The target was a bacterial ester cyclase.

Target sequence: MTRHVTILLCALGWLSGCATMSPVERAAAEEARNKQRVQQLTEELYNLRKLDRIPEFIAEDFVDRSQGAPLNAVGPAFIRQQAEASFQRFPELKFDVLHLVADGDLVLVHWKATGPDPQHVDDAGEPRPLLLQGHSLYRLRDGKVVESWDITDRLSPLLQRGYKVVPPTL

Starting nanobody, numbered sequentially along the chain: QVQLVESGGGLVQSGDSLRLSCTASGRGFRLYIMGWYRQAPGKRRELVADILSSGEAVYADSVKGRFTISRDNTKDTVYLQMNSLKPEDTAVYYCNAEPMYNFALYWGKGTQVTVSS

Here is the predicted structure of the unmutated complex.
Amino acid sequence: MTRHVTILLCALGWLSGCATMSPVERAAAEEARNKQRVQQLTEELYNLRKLDRIPEFIAEDFVDRSQGAPLNAVGPAFIRQQAEASFQRFPELKFDVLHLVADGDLVLVHWKATGPDPQHVDDAGEPRPLLLQGHSLYRLRDGKVVESWDITDRLSPLLQRGYKVVPPTL
Amino acid sequence: QVQLVESGGGLVQSGDSLRLSCTASGRGFRLYIMGWYRQAPGKRRELVADILSSGEAVYADSVKGRFTISRDNTKDTVYLQMNSLKPEDTAVYYCNAEPMYNFALYWGKGTQVTVSS
Repeated sequence: MTRHVTILLCALGWLSGCATMSPVERAAAEEARNKQRVQQLTEELYNLRKLDRIPEFIAEDFVDRSQGAPLNAVGPAFIRQQAEASFQRFPELKFDVLHLVADGDLVLVHWKATGPDPQHVDDAGEPRPLLLQGHSLYRLRDGKVVESWDITDRLSPLLQRGYKVVPPTL
Repeated sequence: QVQLVESGGGLVQSGDSLRLSCTASGRGFRLYIMGWYRQAPGKRRELVADILSSGEAVYADSVKGRFTISRDNTKDTVYLQMNSLKPEDTAVYYCNAEPMYNFALYWGKGTQVTVSS
């Protein structure tokens, strides 16, 4: 038996042993790649704001499935439009990935975004810090996002703005 | 994407009233927090008031009791009724839409309000 030769030939793709990775092992490798892609997406598009790279991360047939998304929330053009509007609202937000969980072609991201809030200033006129948190569920195909479901804590910014939570009037 | 068109600005005297209107084009008006901001020359843009689709509103302290924001979800329109106007209310007033499903903001081009003493 030429075990070290098998390892070498497997690395060069000469033995079917490399092609016999179990279904579980292939799924885990795909999940790890998908998590890495989502990490890269967050850094490149939202932190480094390299919006010309959107087509590298977002599929042409992408759909935003979030509750309240507009009916035409499709493709890389939609993502560019949303990112540009968000950057105008929050010029200096930094996104951190807190947790990543993958299951098959799905990746769930627990993220936070921090930075100055231009709508709320201190007594000196300086923007107060804002903390936003949320979860984004992505489905990937060939390293690109094809669907997303996003939930963001919208209540905390509203409370900071002065809104109150009250029971309905019966 | 939504487009916002303001109207109703003008030159008035102290103590007068004006009503601003802002009509949104595009779908999903009920999913927006609608608002009015203002910017005087040399000053930062500041919130005047905003309003949820439910009708619940928040006001800047400087305008409470004088200004009323309202919306008509069937006409995709938000209003600002400005009473007891003062010279310090002089500014360009901007309509704003904030979607509930993300943090994007959409702005109108603004309408000038000038209050003479």

All structures and binding outcomes described here were computed, and none was measured experimentally.

The F103A variant was predicted to bind the target far worse than the starting design, which remained the current lead. Phe103, in the binder's CDR3, had rested against target Phe90, Leu132, Thr152 and Arg154, and with alanine no reliable complex could be modelled. A methyl group was presumably too short to anchor the loop there.

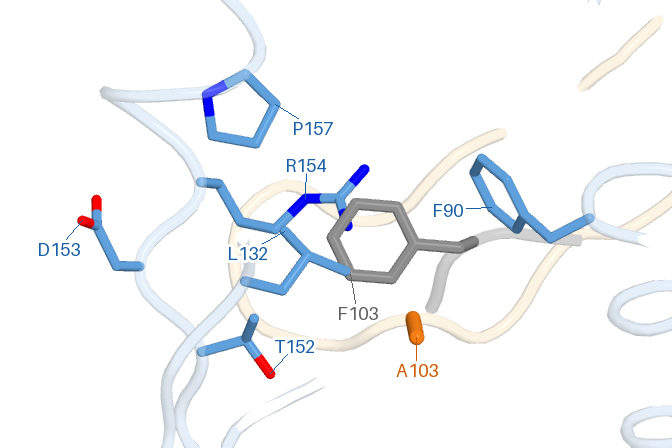
F103A beside target Phe90, Leu132, Thr152 and Arg154, with the old side chain in gray, the new one in orange and target residues in blue. Here and below, any dashes link polar atoms that lie close in one sampled model; a bond that most other predictions lack is treated as absent in the text.

For N102G, also in CDR3, the prediction was better binding, and this variant became the current lead. Glycine gave up a hydrogen bond to target Gln82 but kept the backbone bond to target Arg154. Binder Glu98 gained a salt bridge with target Arg89, and binder Tyr101 a hydrogen bond to target Asp64. The benefit may therefore have come from the loop resettling.

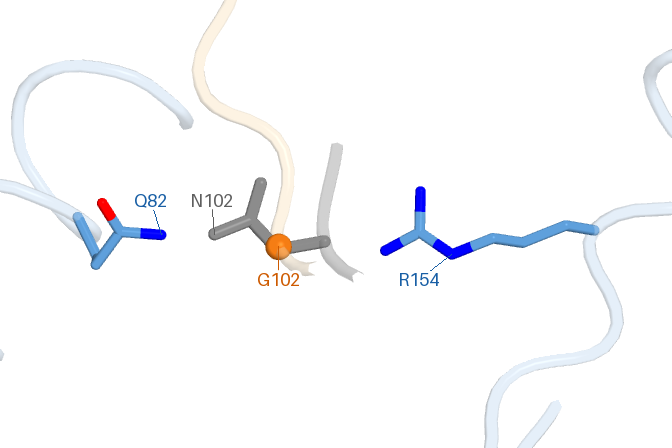
N102G with target Gln82 and Arg154.

The mutant combining I33T, D50T and A57I was expected to bind much less avidly than the current lead, and yielded no dependable pose. Ile33 in CDR1 had contacted target Leu158, while Ala57 in CDR2 only grazed target Tyr163. Asp50, also in CDR2, had formed a salt bridge with target Arg161 and hydrogen bonds with Tyr163. Losing that charge was a plausible cause, but the three replacements could not be separated.

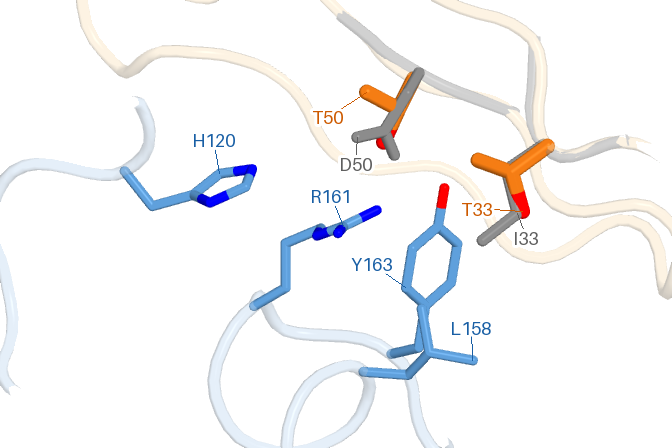
D50T and I33T, laid onto the earlier pose, near target Leu158, Arg161 and Tyr163.

Together, the CDR3 replacements Y101F, F103Y and L105P were expected to weaken the complex greatly, and no convincing pose emerged. Phenylalanine lacked the hydroxyl with which Tyr101 had probably bonded to target Asp64. Tyrosine at 103 added a polar group to a ring that had lain against target Ser86, Phe90 and Leu132. Proline constrained the backbone where Leu105 had met target Arg89. Any of these could have contributed.

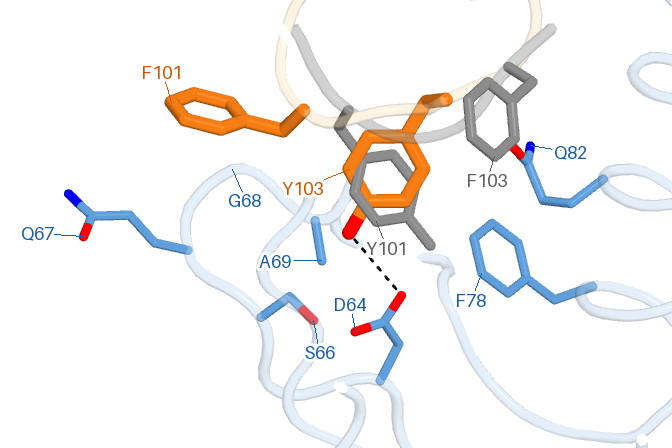
F103Y and Y101F with target Asp64, Ser66, Phe78 and Gln82.

M100L, in CDR3, made a predicted looser binder than the current lead. Leucine retained the backbone hydrogen bond to target Arg154 but lost methionine's packing against it, and the bridge from binder Glu98 to target Arg89 also disappeared. An unbranched, flexible side chain seemed to fit this spot better.

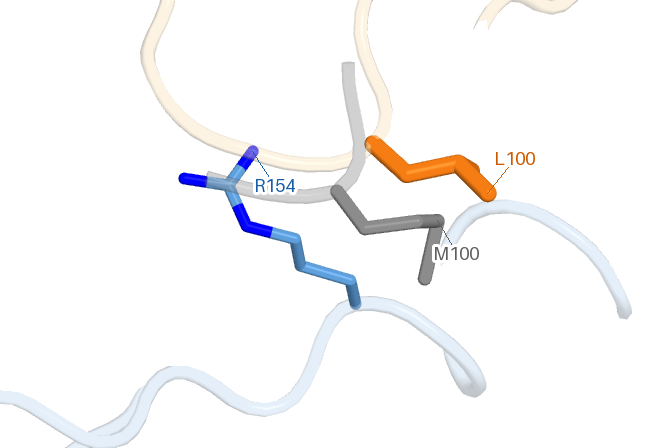
M100L beside target Arg154.

The computed outcome of L52I, Y101P and G102E together was a large loss of binding, with no trustworthy placement on the target. Leu52 in CDR2 had leaned on target Tyr163, and Tyr101 had covered target Asp64, Ser66, Gly68 to Pro70 and Phe78. Proline removed that broad ring contact, while glutamate added charge where Gly102 had bonded to target Arg154 through its backbone. Their individual effects remained unresolved.

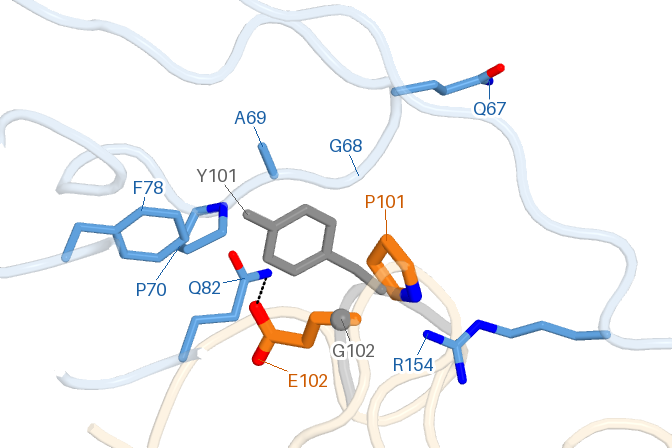
Y101P and G102E with target Gly68, Pro70, Phe78 and Arg154.

The variant carrying E56N, G102N and L105V was predicted to be a better binder, and all three replacements were carried into the current lead. Asn56 in CDR2 contacted target Tyr163 as glutamate had. The restored Asn102 lay against target Asp150 and kept the backbone bond to Arg154. Whereas Leu105 had touched only target Arg89, Val105 also reached Ala85 and Ser86 on that helix and made a backbone hydrogen bond to Gln82.

The pose shifted, bringing binder framework residues Gln1 and Tyr37 into hydrogen bonds with target Asn72 and Arg89, respectively, although binder Glu98 lost its bridge to target Arg161. No single replacement could be credited.

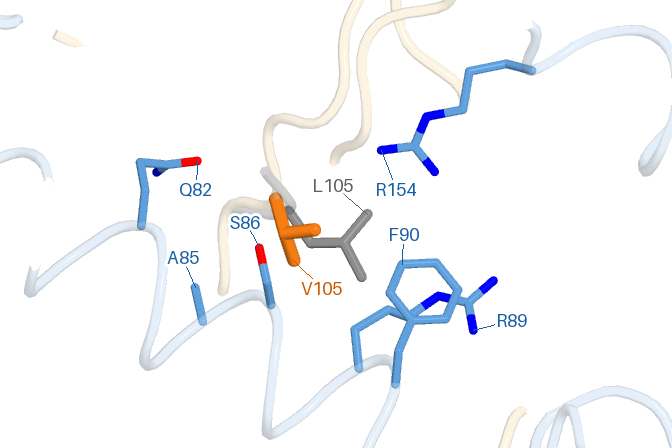
L105V, with the old binder laid onto the new pose, beside target Gln82, Ala85, Ser86 and Arg89.

For F103W, the prediction was much worse binding. Phe103 had by now settled among target Phe90, Leu93, Phe95, Trp111 and Leu132, with a backbone hydrogen bond to Thr152. Tryptophan reached target Tyr46, Ser86 and Phe87 but lost Leu93, Leu132 and the Thr152 bond. The salt bridge from binder Arg44 to target Glu92 went too. The wider ring apparently could not fit without displacing the backbone.

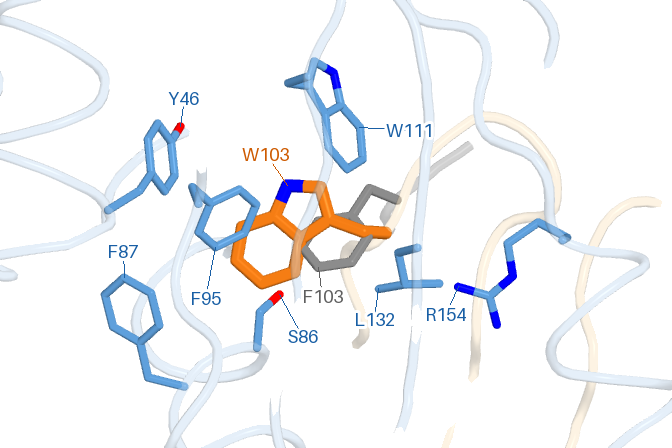
F103W among target Tyr46, Phe87, Phe95 and Trp111.

The E98Y mutant was expected to bind far less avidly than the current lead. Glu98 in CDR3 had formed salt bridges with both Arg89 and Arg154 of the target. Tyrosine still touched both and hydrogen-bonded to Arg89, but a neutral ring was probably a poor substitute for a carboxylate between two positive charges.

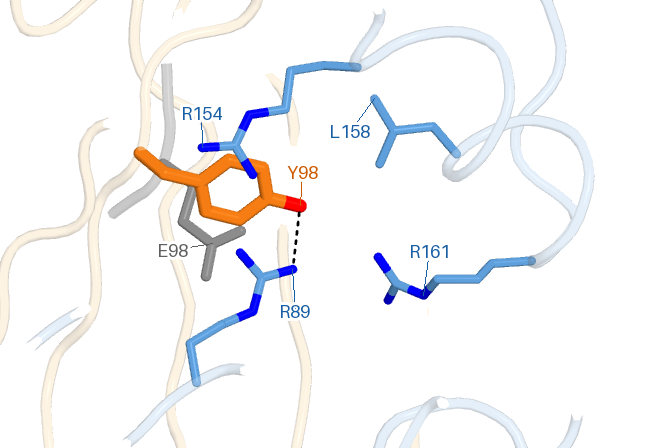
E98Y with target Arg89 and Arg154.

D50E, F103L and Y106L in combination were expected to weaken the complex severely, and gave no reliable pose. Glutamate preserved the charge facing target Arg161 and Tyr163 but lengthened the side chain. Leucine at 103 offered less surface to the pocket around target Phe95 and Trp111, and Tyr106 in CDR3 had only brushed target Pro70 and Gln82. The loss could not be assigned to one position.

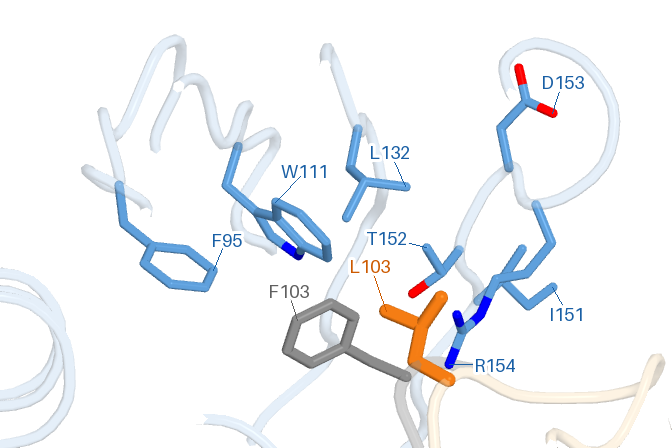
F103L, laid onto the earlier pose, near target Phe95, Trp111 and Leu132.

Y106V made a predicted looser binder than the current lead. Tyrosine's marginal contacts with target Pro70 and Gln82 gave way to no consistent contact, which alone hardly explained the result. The pose also moved, breaking the bonds from binder Gln1 and Tyr37 to target Asn72 and Arg89, so the tyrosine may have helped to position the binder indirectly.

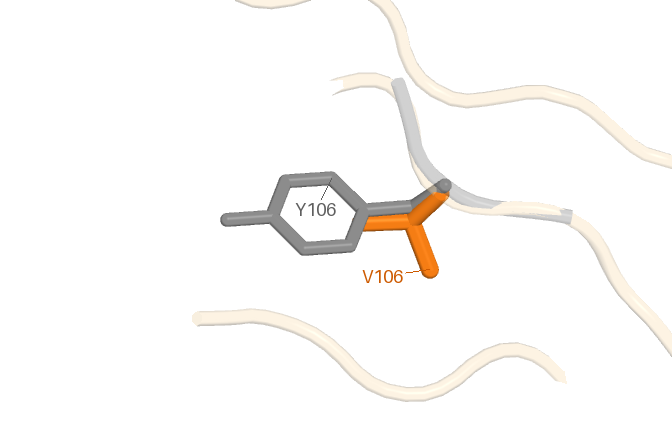
Y106V, with the old binder laid onto the new pose and no target residue close enough to draw.

The computed outcome of M100F was a large loss of binding. Phenylalanine kept methionine's contact with target Leu158 and added one with Arg154, but binder Phe103 lost its packing on target Thr152, and the bridge from binder Arg44 to target Glu92 broke. As with leucine, a less adaptable side chain appeared to disturb contacts elsewhere.

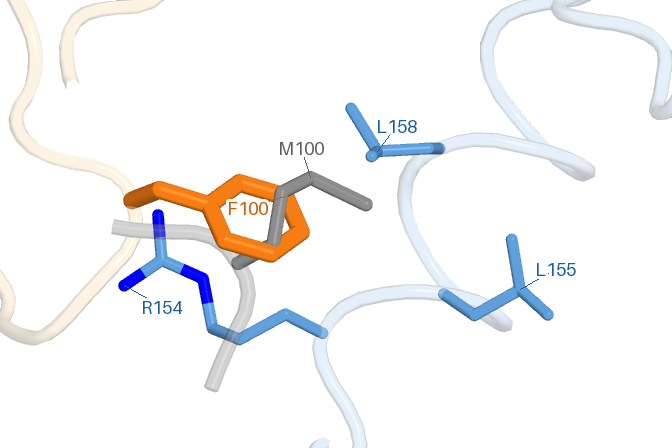
M100F beside target Arg154, Leu155 and Leu158.

The V58P variant was predicted to bind far worse than the current lead, and could not be placed with confidence. Val58 in CDR2 had supported target Tyr163. Proline, which is rigid and lacks a backbone amide hydrogen, may have distorted the binder strand at that contact.

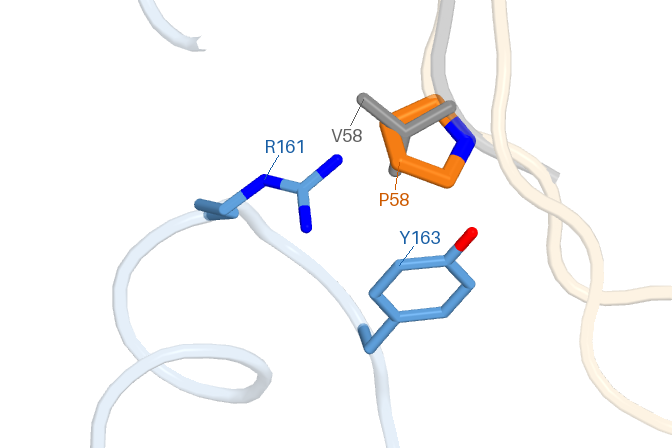
V58P, laid onto the earlier pose, near target Arg161 and Tyr163.

For D50K, the prediction was much worse binding, with no credible pose. Lysine put a positive charge where aspartate had paired with target Arg161 and hydrogen-bonded to Tyr163. Repulsion and the loss of those bonds were the likely causes.

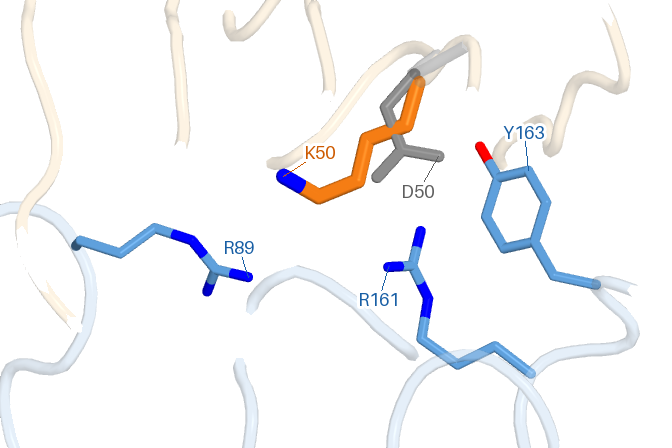
D50K, laid onto the earlier pose, near target Arg89, Arg161 and Tyr163.

The F103R mutant was expected to bind more avidly, and it became the current lead. Arginine gave up the ring's contacts with target Phe90, Leu93, Phe95 and Leu132 but kept Trp111 and the backbone bond to Thr152. It added a hydrogen bond to target Tyr138, and both a salt bridge and a backbone bond to Asp150. The pocket thus had a polar side, which a long, slender, positive side chain could apparently exploit as alanine and tryptophan could not.

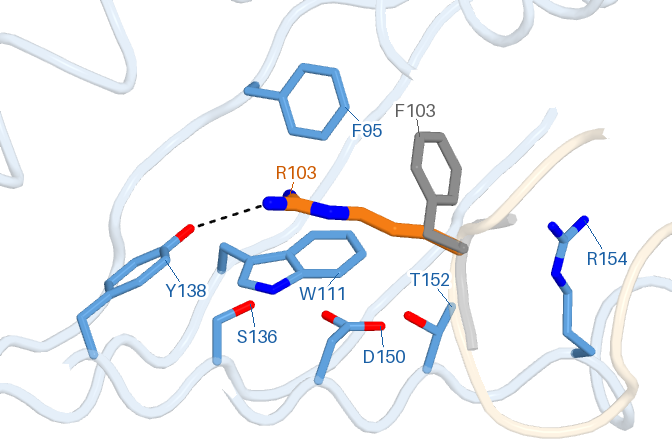
F103R with target Trp111, Tyr138, Asp150 and Thr152.

N102D was expected to weaken the complex greatly, and no dependable pose was obtained. Asn102 had hydrogen-bonded to the backbone of target Gln67 while lying against Asp150. Aspartate, though similar in shape, could not donate that bond and probably repelled Asp150.

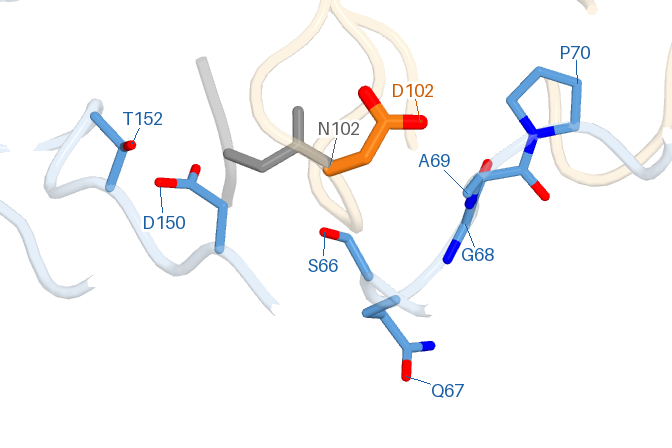
N102D, laid onto the earlier pose, near target Gln67, Asp150 and Thr152.

I51V left predicted binding about the same, and the current lead was retained. Both residues at this CDR2 position made only glancing contact with target Tyr163, so removing one carbon had little evident effect.

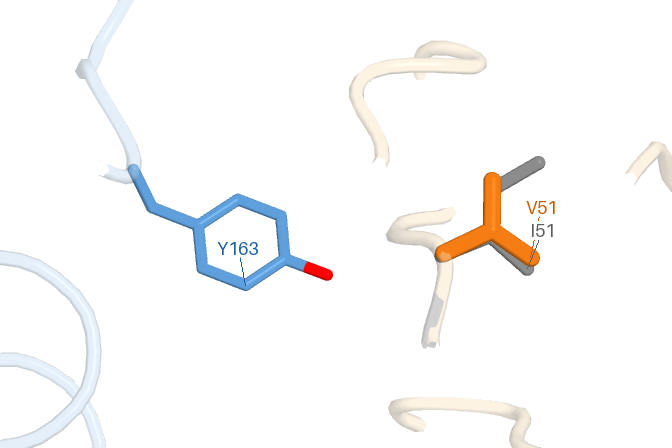
I51V near target Tyr163.

The best design overall was the F103R variant, which also carried E56N and L105V, with position 102 back at its original asparagine. It had a confidently modelled interface and was predicted to bind far better than the starting nanobody.

Final sequence: QVQLVESGGGLVQSGDSLRLSCTASGRGFRLYIMGWYRQAPGKRRELVADILSSGNAVYADSVKGRFTISRDNTKDTVYLQMNSLKPEDTAVYYCNAEPMYNRAVYWGKGTQVTVSS

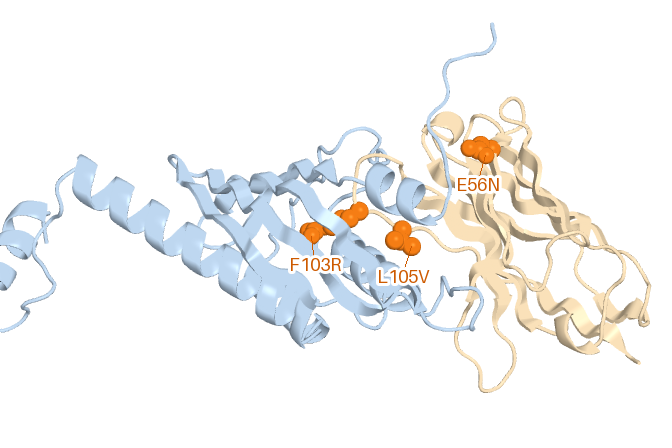
The final complex, with the target in pale blue, the binder in pale orange and side chains that differ from the start as orange spheres.

For this target, the predictions favored an interface centered on CDR3. Binder position 103 did best with arginine, lying along target Trp111 and reaching Tyr138 and Asp150. Position 102 suited a small, neutral residue, and position 98 an acid between target Arg89 and Arg154. Flexible methionine was preferred at 100, beside target Leu158, and tyrosine at 106 despite its sparse contacts. Tyr101 and Val105 met the target's Gln67 loop and Ala85 helix, respectively, though neither was tested alone. In CDR2, the predictions favored Asp50 against target Arg161, with Leu52 and Val58 supporting target Tyr163.

They disfavored alanine or tryptophan at 103, an acid at 102, loss of the charge at 98, branched or aromatic side chains at 100, a positive charge at 50 and proline at 58.